Sequence variants of a minibinder against a conserved domain protein from Desulfovibrio vulgaris

Target: MDRVDVVADLNDPLSCFPDDSVIEIYAHHVLEHVRNFIQLMQEVHRVCMRDSTVTIVVPHYSNQLAYSDPTHVRFFGLYTMCYFVERVFQPFKRKVPDFYIKEKFLLCEVVYDFEPKNTFLGRLFTRRVQLFINANPKRQEFYERYLCRFFPVASVRYVLSPVK

Starting binder: MRRIRLVAVAPFGAGGALILVFDLDDDDDDDIDEIIDDLREKYPDLTEDQLDNIREALREFAEYRAARAR

A model of the two together, with the target as the first chain:
């Protein structure tokens, strides 16, 4: 049975998908190209069913290619998805506004992903740094506030679940 | 019960996203190489570099799903 594939402009509504029809979304290096990001998150909430997951992987704003790629229109950081999470459920000490959309998500995970190195010792060092920085929200906040400009990270992965 | 998984990627040079739609009730064992071969046929403007990026995205997703299932 053949899979159906869709070419879509994500600045437009996800009209080909019914409400509550999707159990999982994996968006890999897509959302940095979307101008209507807030509206897209509303459409993601609409099409996703209860107990679904949305995984998003995007360049972190400290990645030099995030600003270099001429097709990028949006930049992502530690707090970006928190704007879609009720304030009381935001995982970081720094709180952000939660009123841009009425649809809410839970933010299940935020993980910095440092670019793997070509050598074994480089990969081992990078893995240790990644585990240390990602160990808890306070280390992630400290890293983003003070360190990411001098020791940048390649990408960030967010895992969200819609509140229905 | 319909269980649909979406995998969205942005091919180089394209104006939009490519959304791979998986119906989990219909077919749950597609091989990544078969998916890439199908995309190569359906979208001849995709370069091998773009197809390799899609392959890596599918592989990262499969690894993530396997880790979560444990």
């Amino acid at each position: 049975m053949d899979r159906v594939d869709v070419v879509a402009d994500l600045n437009d509504p996800l009209s080909c998908f019914p409400d509550d029809s999707v159990i999982e979304i994996y968006a890999h290096h897509v959302l940095e190209h979307v101008r209507n990001f807030i509206q897209l998150m509303q459409e993601v909430h609409r099409v996703c069913m209860r107990d679904s997951t949305v995984t998003i992987v995007v360049p972190h704003y400290s990645n030099q290619l995030a600003y270099s790629d001429p097709t990028h229109v949006r930049f992502f950081g530690l707090y970006t998805m928190c704007y879609f999470v009720e304030r009381v459920f935001q995982p970081f000490k720094r709180k952000v506004p939660d009123f841009y959309i009425k649809e809410k998500f839970l933010l299940c995970e935020v993980v910095y992903d440092f670019e793997p190195k070509n050598t074994f010792l480089g990969r081992l060092f990078t893995r240790r740094v990644q585990l240390f920085i990602n160990a808890n929200p306070k280390r992630q906040e400290f890293y983003e506030r003070y360190l990411c400009r001098f020791f940048p990270v390649a990408s960030v992965r967010y895992v969200l679940s819609p509140v229905k | 019960m319909r269980r649909i998984r979406l995998v969205a990627v942005a091919p180089f040079g394209a104006g939009g996203a490519l959304i791979l739609v998986f119906d989990l009730d219909d077919d749950d064992d597609d091989d990544i190489d078969e998916i890439i071969d199908d995309l190569r046929e359906k979208y001849p403007d995709l370069t091998e570099d773009q197809l390799d990026n899609i392959r890596e995205a599918l592989r990262e997703f499969a690894e993530y799903r396997a880790a979560r299932a444990r």

All structures and effects of sequence changes are inferred from computational predictions, not measured.

1. The first variant combines I4L and A17R, one in each binder strand. Ile4 packs against target Val22, and Ala17 against target Leu10. Predicted binding goes down. Leu4 adds target Phe17 and further backbone hydrogen bonds, and Arg17 reaches target His33, so the contacts do not explain the decline.

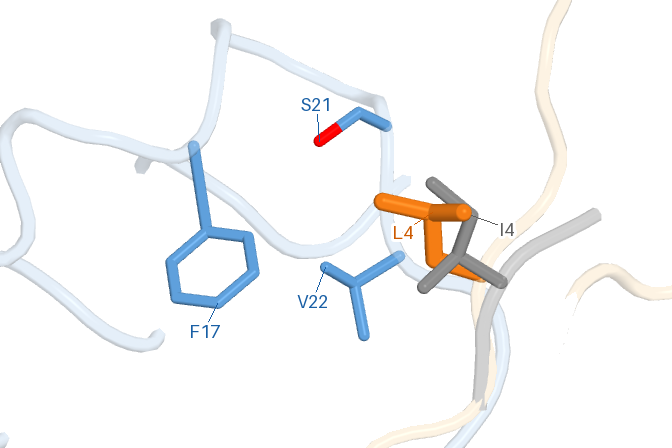
I4L beside target Phe17, Ser21 and Val22, with the old side chain gray, the new one orange and target residues blue. Each close-up shows one of several predicted models, with close polar atoms joined by dashes; some don't hold up in repeat predictions, and the text doesn't count them.

2. L20K replaces a second-strand leucine resting on target Asp5, and I35W a first-helix isoleucine resting on target Arg3. The pair seems to diminish predicted affinity. Trp35 still meets Arg3, but binder Phe22 no longer does. Lys20 puts a positive charge near that arginine, suggesting repulsion.

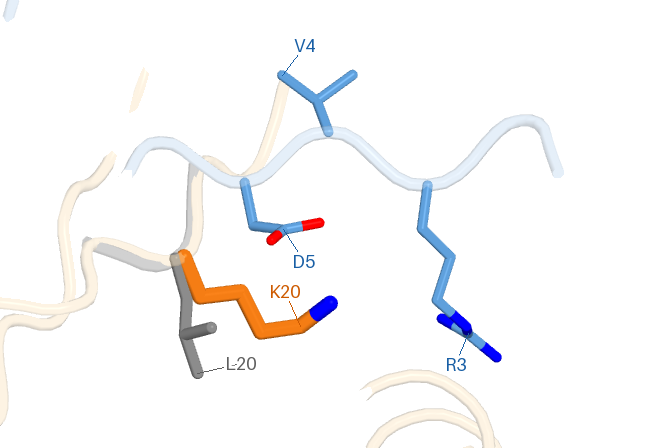
L20K with target Arg3, Val4 and Asp5.

3. R5Y removes a first-strand salt bridge to target Glu24, while G16K adds a side chain where glycine grazes target Ala8. The modelled complex weakens. Lys16 meets target Asp9, but Tyr5 finds no stable partner and binder Leu6 loses target Phe17 and Val22, so the first strand may sit less snugly.

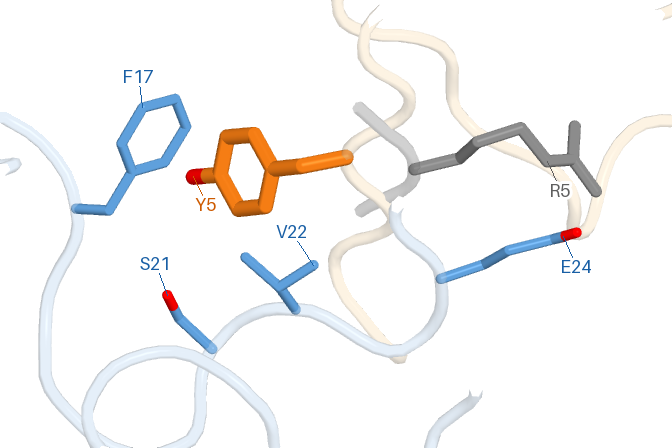
R5Y with target Phe17, Ser21, Val22 and Glu24.

4. I19E and L20N alter neighbors in the second strand. Ile19 pairs with the backbone of target Val6 and packs against target Phe17; Leu20 lies on target Asp5. With both replacements in place, the target is predicted to be engaged far worse than by the current lead, still the starting binder. No reliable binding arrangement emerges. Burying a carboxylate against phenylalanine is a plausible cause, although Asn20 may contribute.

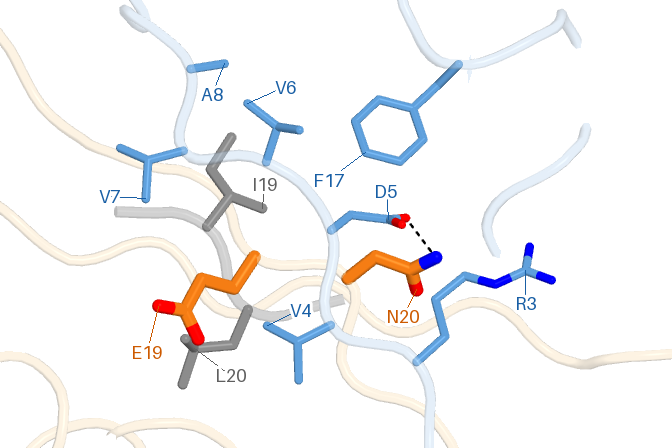
I19E and L20N with target Arg3 through Ala8 and Phe17.

5. L18R changes a second-strand leucine that skims target Asp5 through Val7, and D38E lengthens a first-helix aspartate salt-bridged to target Arg3. The variant is predicted to be a much poorer binder. The model cannot place it with confidence, leaving the cause open; a bulky, charged Arg18 might disturb the binder's own packing.

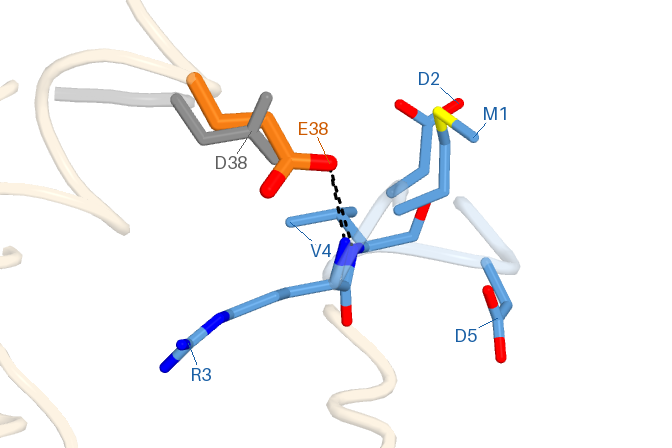
D38E with target Met1 through Asp5.

6. R5Y is now paired with F22W. Binder Arg5 pairs with target Glu24, and binder Phe22 lies against target Arg3. Predicted binding drops sharply. Tyr5 meets target Tyr26 and Trp22 keeps Arg3, but binder Leu6 loses target Val22 and binder Ala10 loses target Val30. Both Tyr5 variants loosen Leu6, which hints that tyrosine unsettles this strand.

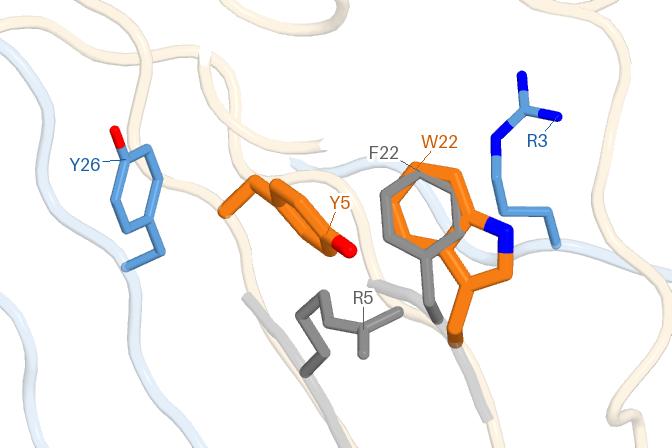
R5Y and F22W with target Arg3 and Tyr26, the old binder overlaid on the new pose.

7. I19L alters the residue facing target Phe17, and F61M replaces a second-helix ring lying on target Glu24 and Tyr26. Predicted affinity seems about intact, and the current lead stays. Leu19 adds packing with target Val6 and Ala8, whereas Met61 keeps only Tyr26. The effects may cancel, or both may be small.

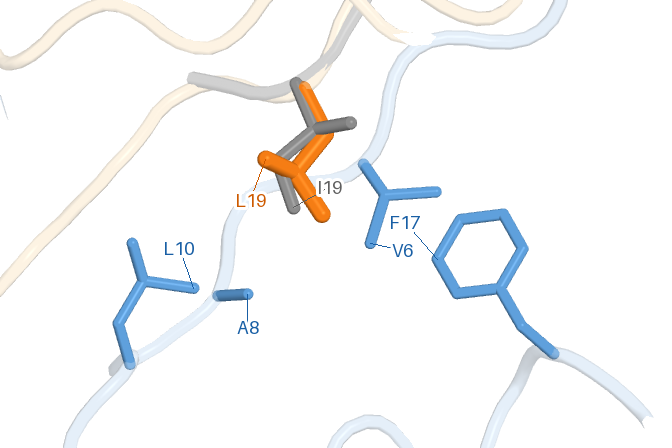
I19L with target Val6, Ala8, Leu10 and Phe17.

8. D30E lengthens a loop residue that brushes target Arg3, and F61Y adds a hydroxyl to the ring on target Glu24 and Tyr26. The modelled complex strengthens, and this variant becomes the current lead. Tyr61 keeps its packing and hydrogen-bonds to Glu24, although binder Arg5 loses its salt bridge there. Binder Tyr64 gains target Tyr26 and Thr55. Glu30 makes no lasting contact, so the hydroxyl is the likelier contributor, though it is not tested alone.

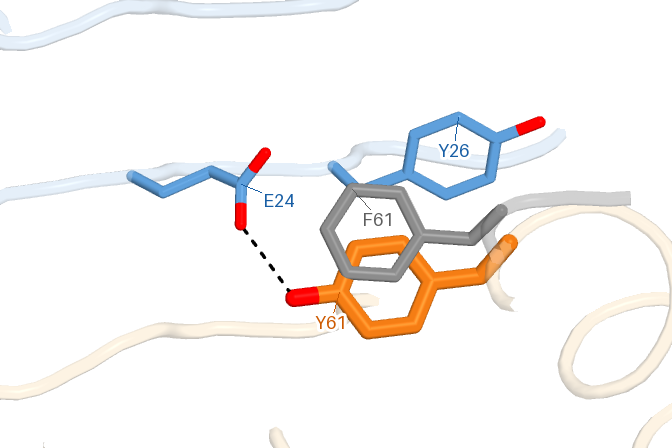
F61Y with target Glu24 and Tyr26.

9. F22P replaces the second-strand ring on target Arg3, and L39I changes a first-helix residue at the fringe of target Arg3 and Asp5. The target is predicted to be engaged worse than by the current lead. Pro22 still touches Arg3 and Ile39 remains peripheral, but several backbone hydrogen bonds vanish, including that from binder Ile19 to target Val6. Proline probably distorts the strand.

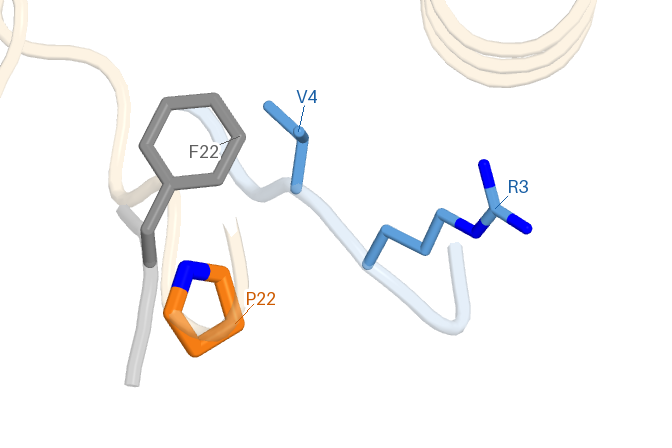
F22P with target Arg3 and Val4.

10. L6P and V9Q both fall in the first strand. Leu6 packs against target Phe17, Val22 and Ile25 and bonds to the backbone of Glu24 and Tyr26; Val9 only skims target His28 and Val30. The variant is predicted to bind far more poorly. The binder shifts, both new residues make only glancing contacts, and binder Ile4 loses its backbone pairing. Proline lacks an amide hydrogen, so it probably breaks the strand pairing while also giving up leucine's packing.

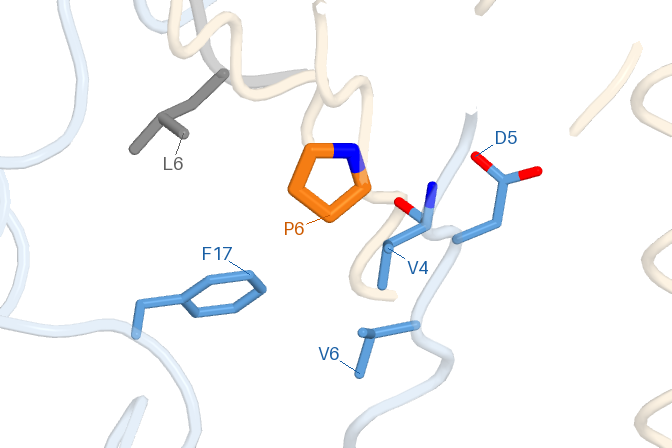
L6P with target Val4, Asp5, Val6 and Phe17, the old binder overlaid on the new pose.

11. A8I enlarges a first-strand alanine that touches target Ala27, and E60S shortens a second-helix glutamate hydrogen-bonded to target His28. Predicted binding goes up, and both replacements are carried forward. Ile8 preserves the backbone bonds to target Tyr26 and His28 and extends its packing to Ile25 and Val30, apparently filling hydrophobic space that alanine leaves open. Ser60 hydrogen-bonds to Tyr26 and may also help.

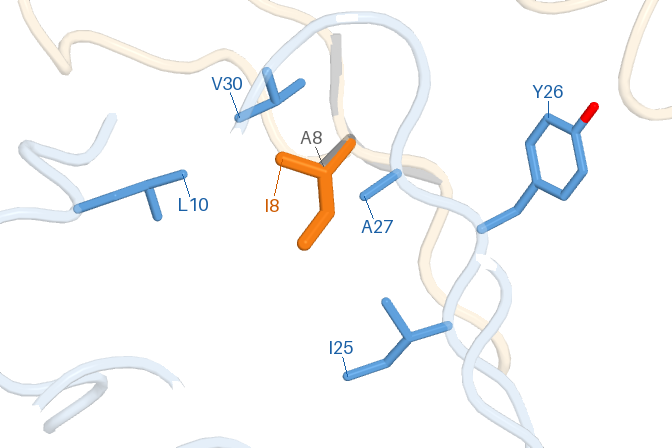
A8I with target Leu10, Ile25, Tyr26, Ala27 and Val30.

12. I35Q changes a residue now barely reaching target Arg3, and Y61Q replaces the tyrosine on target Glu24 and Tyr26. Together they seem to lower predicted affinity. Gln61 keeps the hydrogen bond to Glu24 but no longer packs against it, and binder Ser60 loses a bond to Tyr26. The ring may therefore matter alongside the hydroxyl, although Gln35 could also weaken the binder's core.

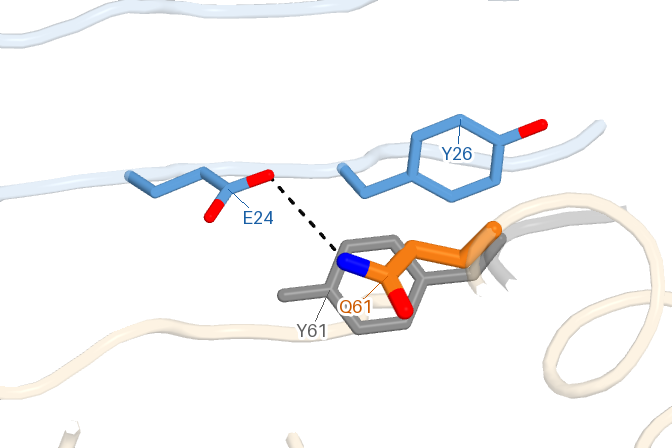
Y61Q with target Glu24 and Tyr26.

13. G16P and A17S alter the start of the second strand, where Gly16 grazes target Ala8 and Asp9 and Ala17 rests on target Leu10. The modelled complex holds about as before, and neither replacement is kept. Pro16 meets target Val7, while Ser17 retains Leu10 and the backbone bond to Ala8. Proline is presumably tolerated here because the strand pairing survives.

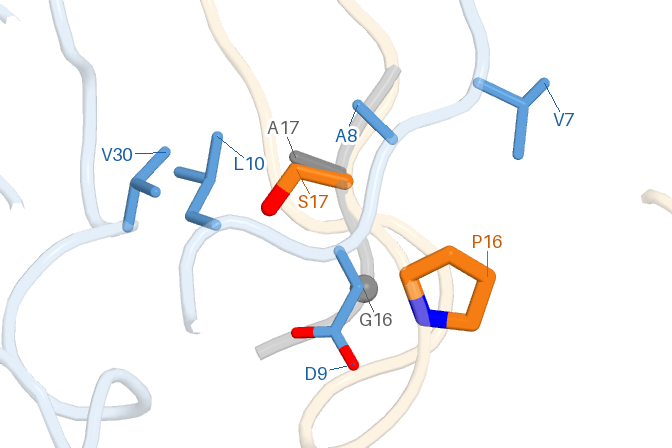
G16P and A17S with target Val7 through Leu10 and Val30.

14. I4V trims a side chain lying on target Phe17 and Val22, and V9S changes one at the edge of target His28 and Val30. The target is predicted to be engaged better, making this variant the current lead. Val4 gives up Phe17 but keeps Val22 and its backbone bonds, while Ser9 stays peripheral. Binder Leu20 gains target Arg3, and binder Ser60 gains His28. The binder may settle more comfortably, but the contacts give no clear explanation.

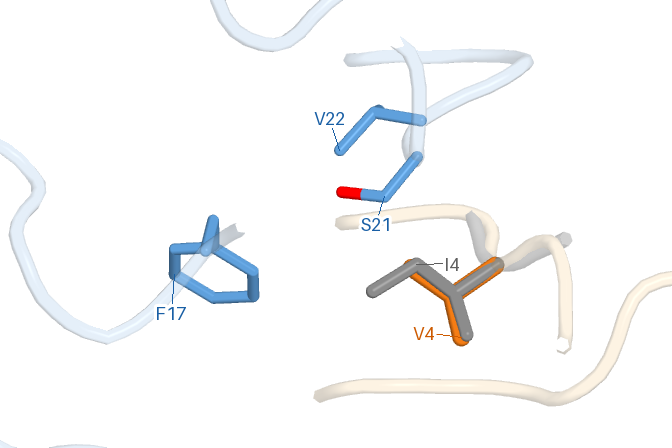
I4V with target Phe17, Ser21 and Val22.

15. R5H replaces the arginine resting on target Glu24, and I8V shortens the isoleucine on target Ile25, Ala27 and Val30. The variant is predicted to be a poorer binder. His5 hydrogen-bonds to Glu24 and adds target Ile23, but Val8 falls short of Ile25. That loss fits a preference for isoleucine, though histidine may share responsibility.

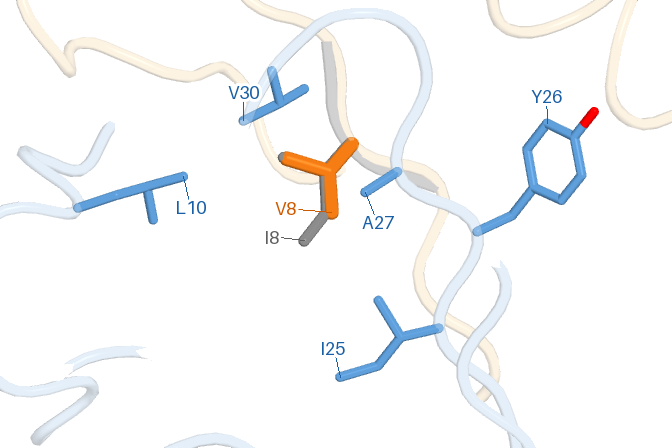
I8V with target Leu10, Ile25, Tyr26, Ala27 and Val30.

16. A10P changes a loop alanine on target Val30, and Y43F removes the hydroxyl from a loop tyrosine on target Asp5 and Val7. Predicted binding falls steeply. The binder adopts a different pose, with Pro10 on target Leu10 and Val30 and Phe43 without a steady partner. Either a stiffened loop or the missing hydroxyl could be responsible.

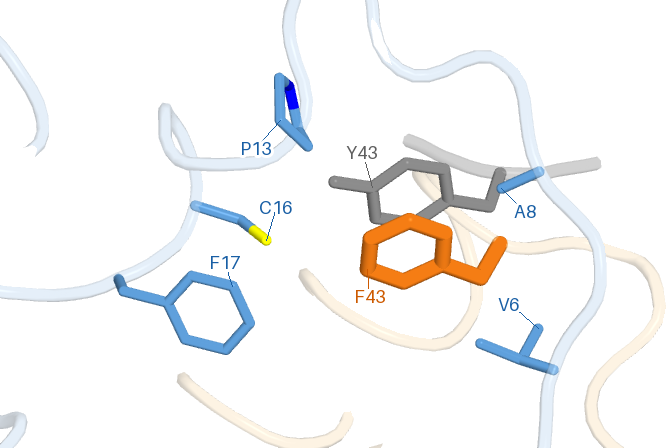
Y43F with target Val6, Ala8, Pro13, Cys16 and Phe17, the old binder overlaid on the new pose.

The best design is variant 14, carrying I4V, A8I, V9S, D30E, E60S and F61Y. Its interface is modelled with confidence, and its predicted binding is far better than that of the starting binder.

Final binder: MRRVRLVISAPFGAGGALILVFDLDDDDDEDIDEIIDDLREKYPDLTEDQLDNIREALRSYAEYRAARAR

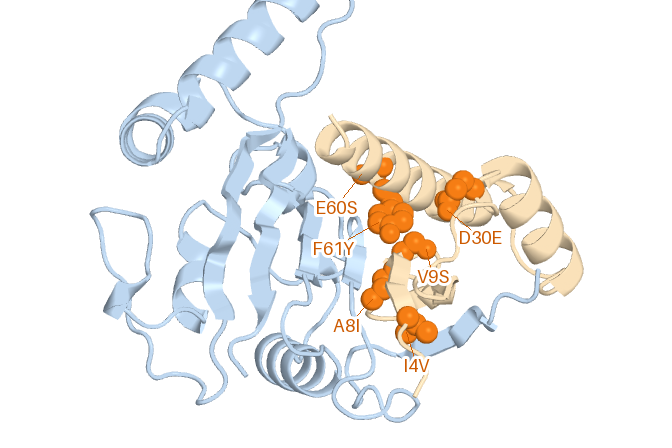
The final complex, with the target pale blue, the binder pale orange and side chains that differ from the start as orange spheres.

The predictions favor a binder that pairs its backbone with two target segments: binder positions 4, 6 and 8 with target Ser21 through His28, and positions 17, 19 and 21 with target Val4 through Ala8. The preferred side chains are mostly aliphatic: valine at 4, leucine at 6, isoleucine at 8, and isoleucine or leucine at 19, with Leu6, Ile19 and Val21 sharing target Phe17. On the second helix, Ser60, Tyr61 and Tyr64 combine hydrogen bonding and packing around target Glu24, Tyr26 and His28.

Because replacements come in pairs, individual preferences remain inferences. The predictions argue against proline at binder positions 6 and 22, charge at 18 and 19, lysine at 20 near target Arg3, tyrosine at 5, and combining Pro10 with Phe43. Extra contacts alone do not ensure better predicted binding.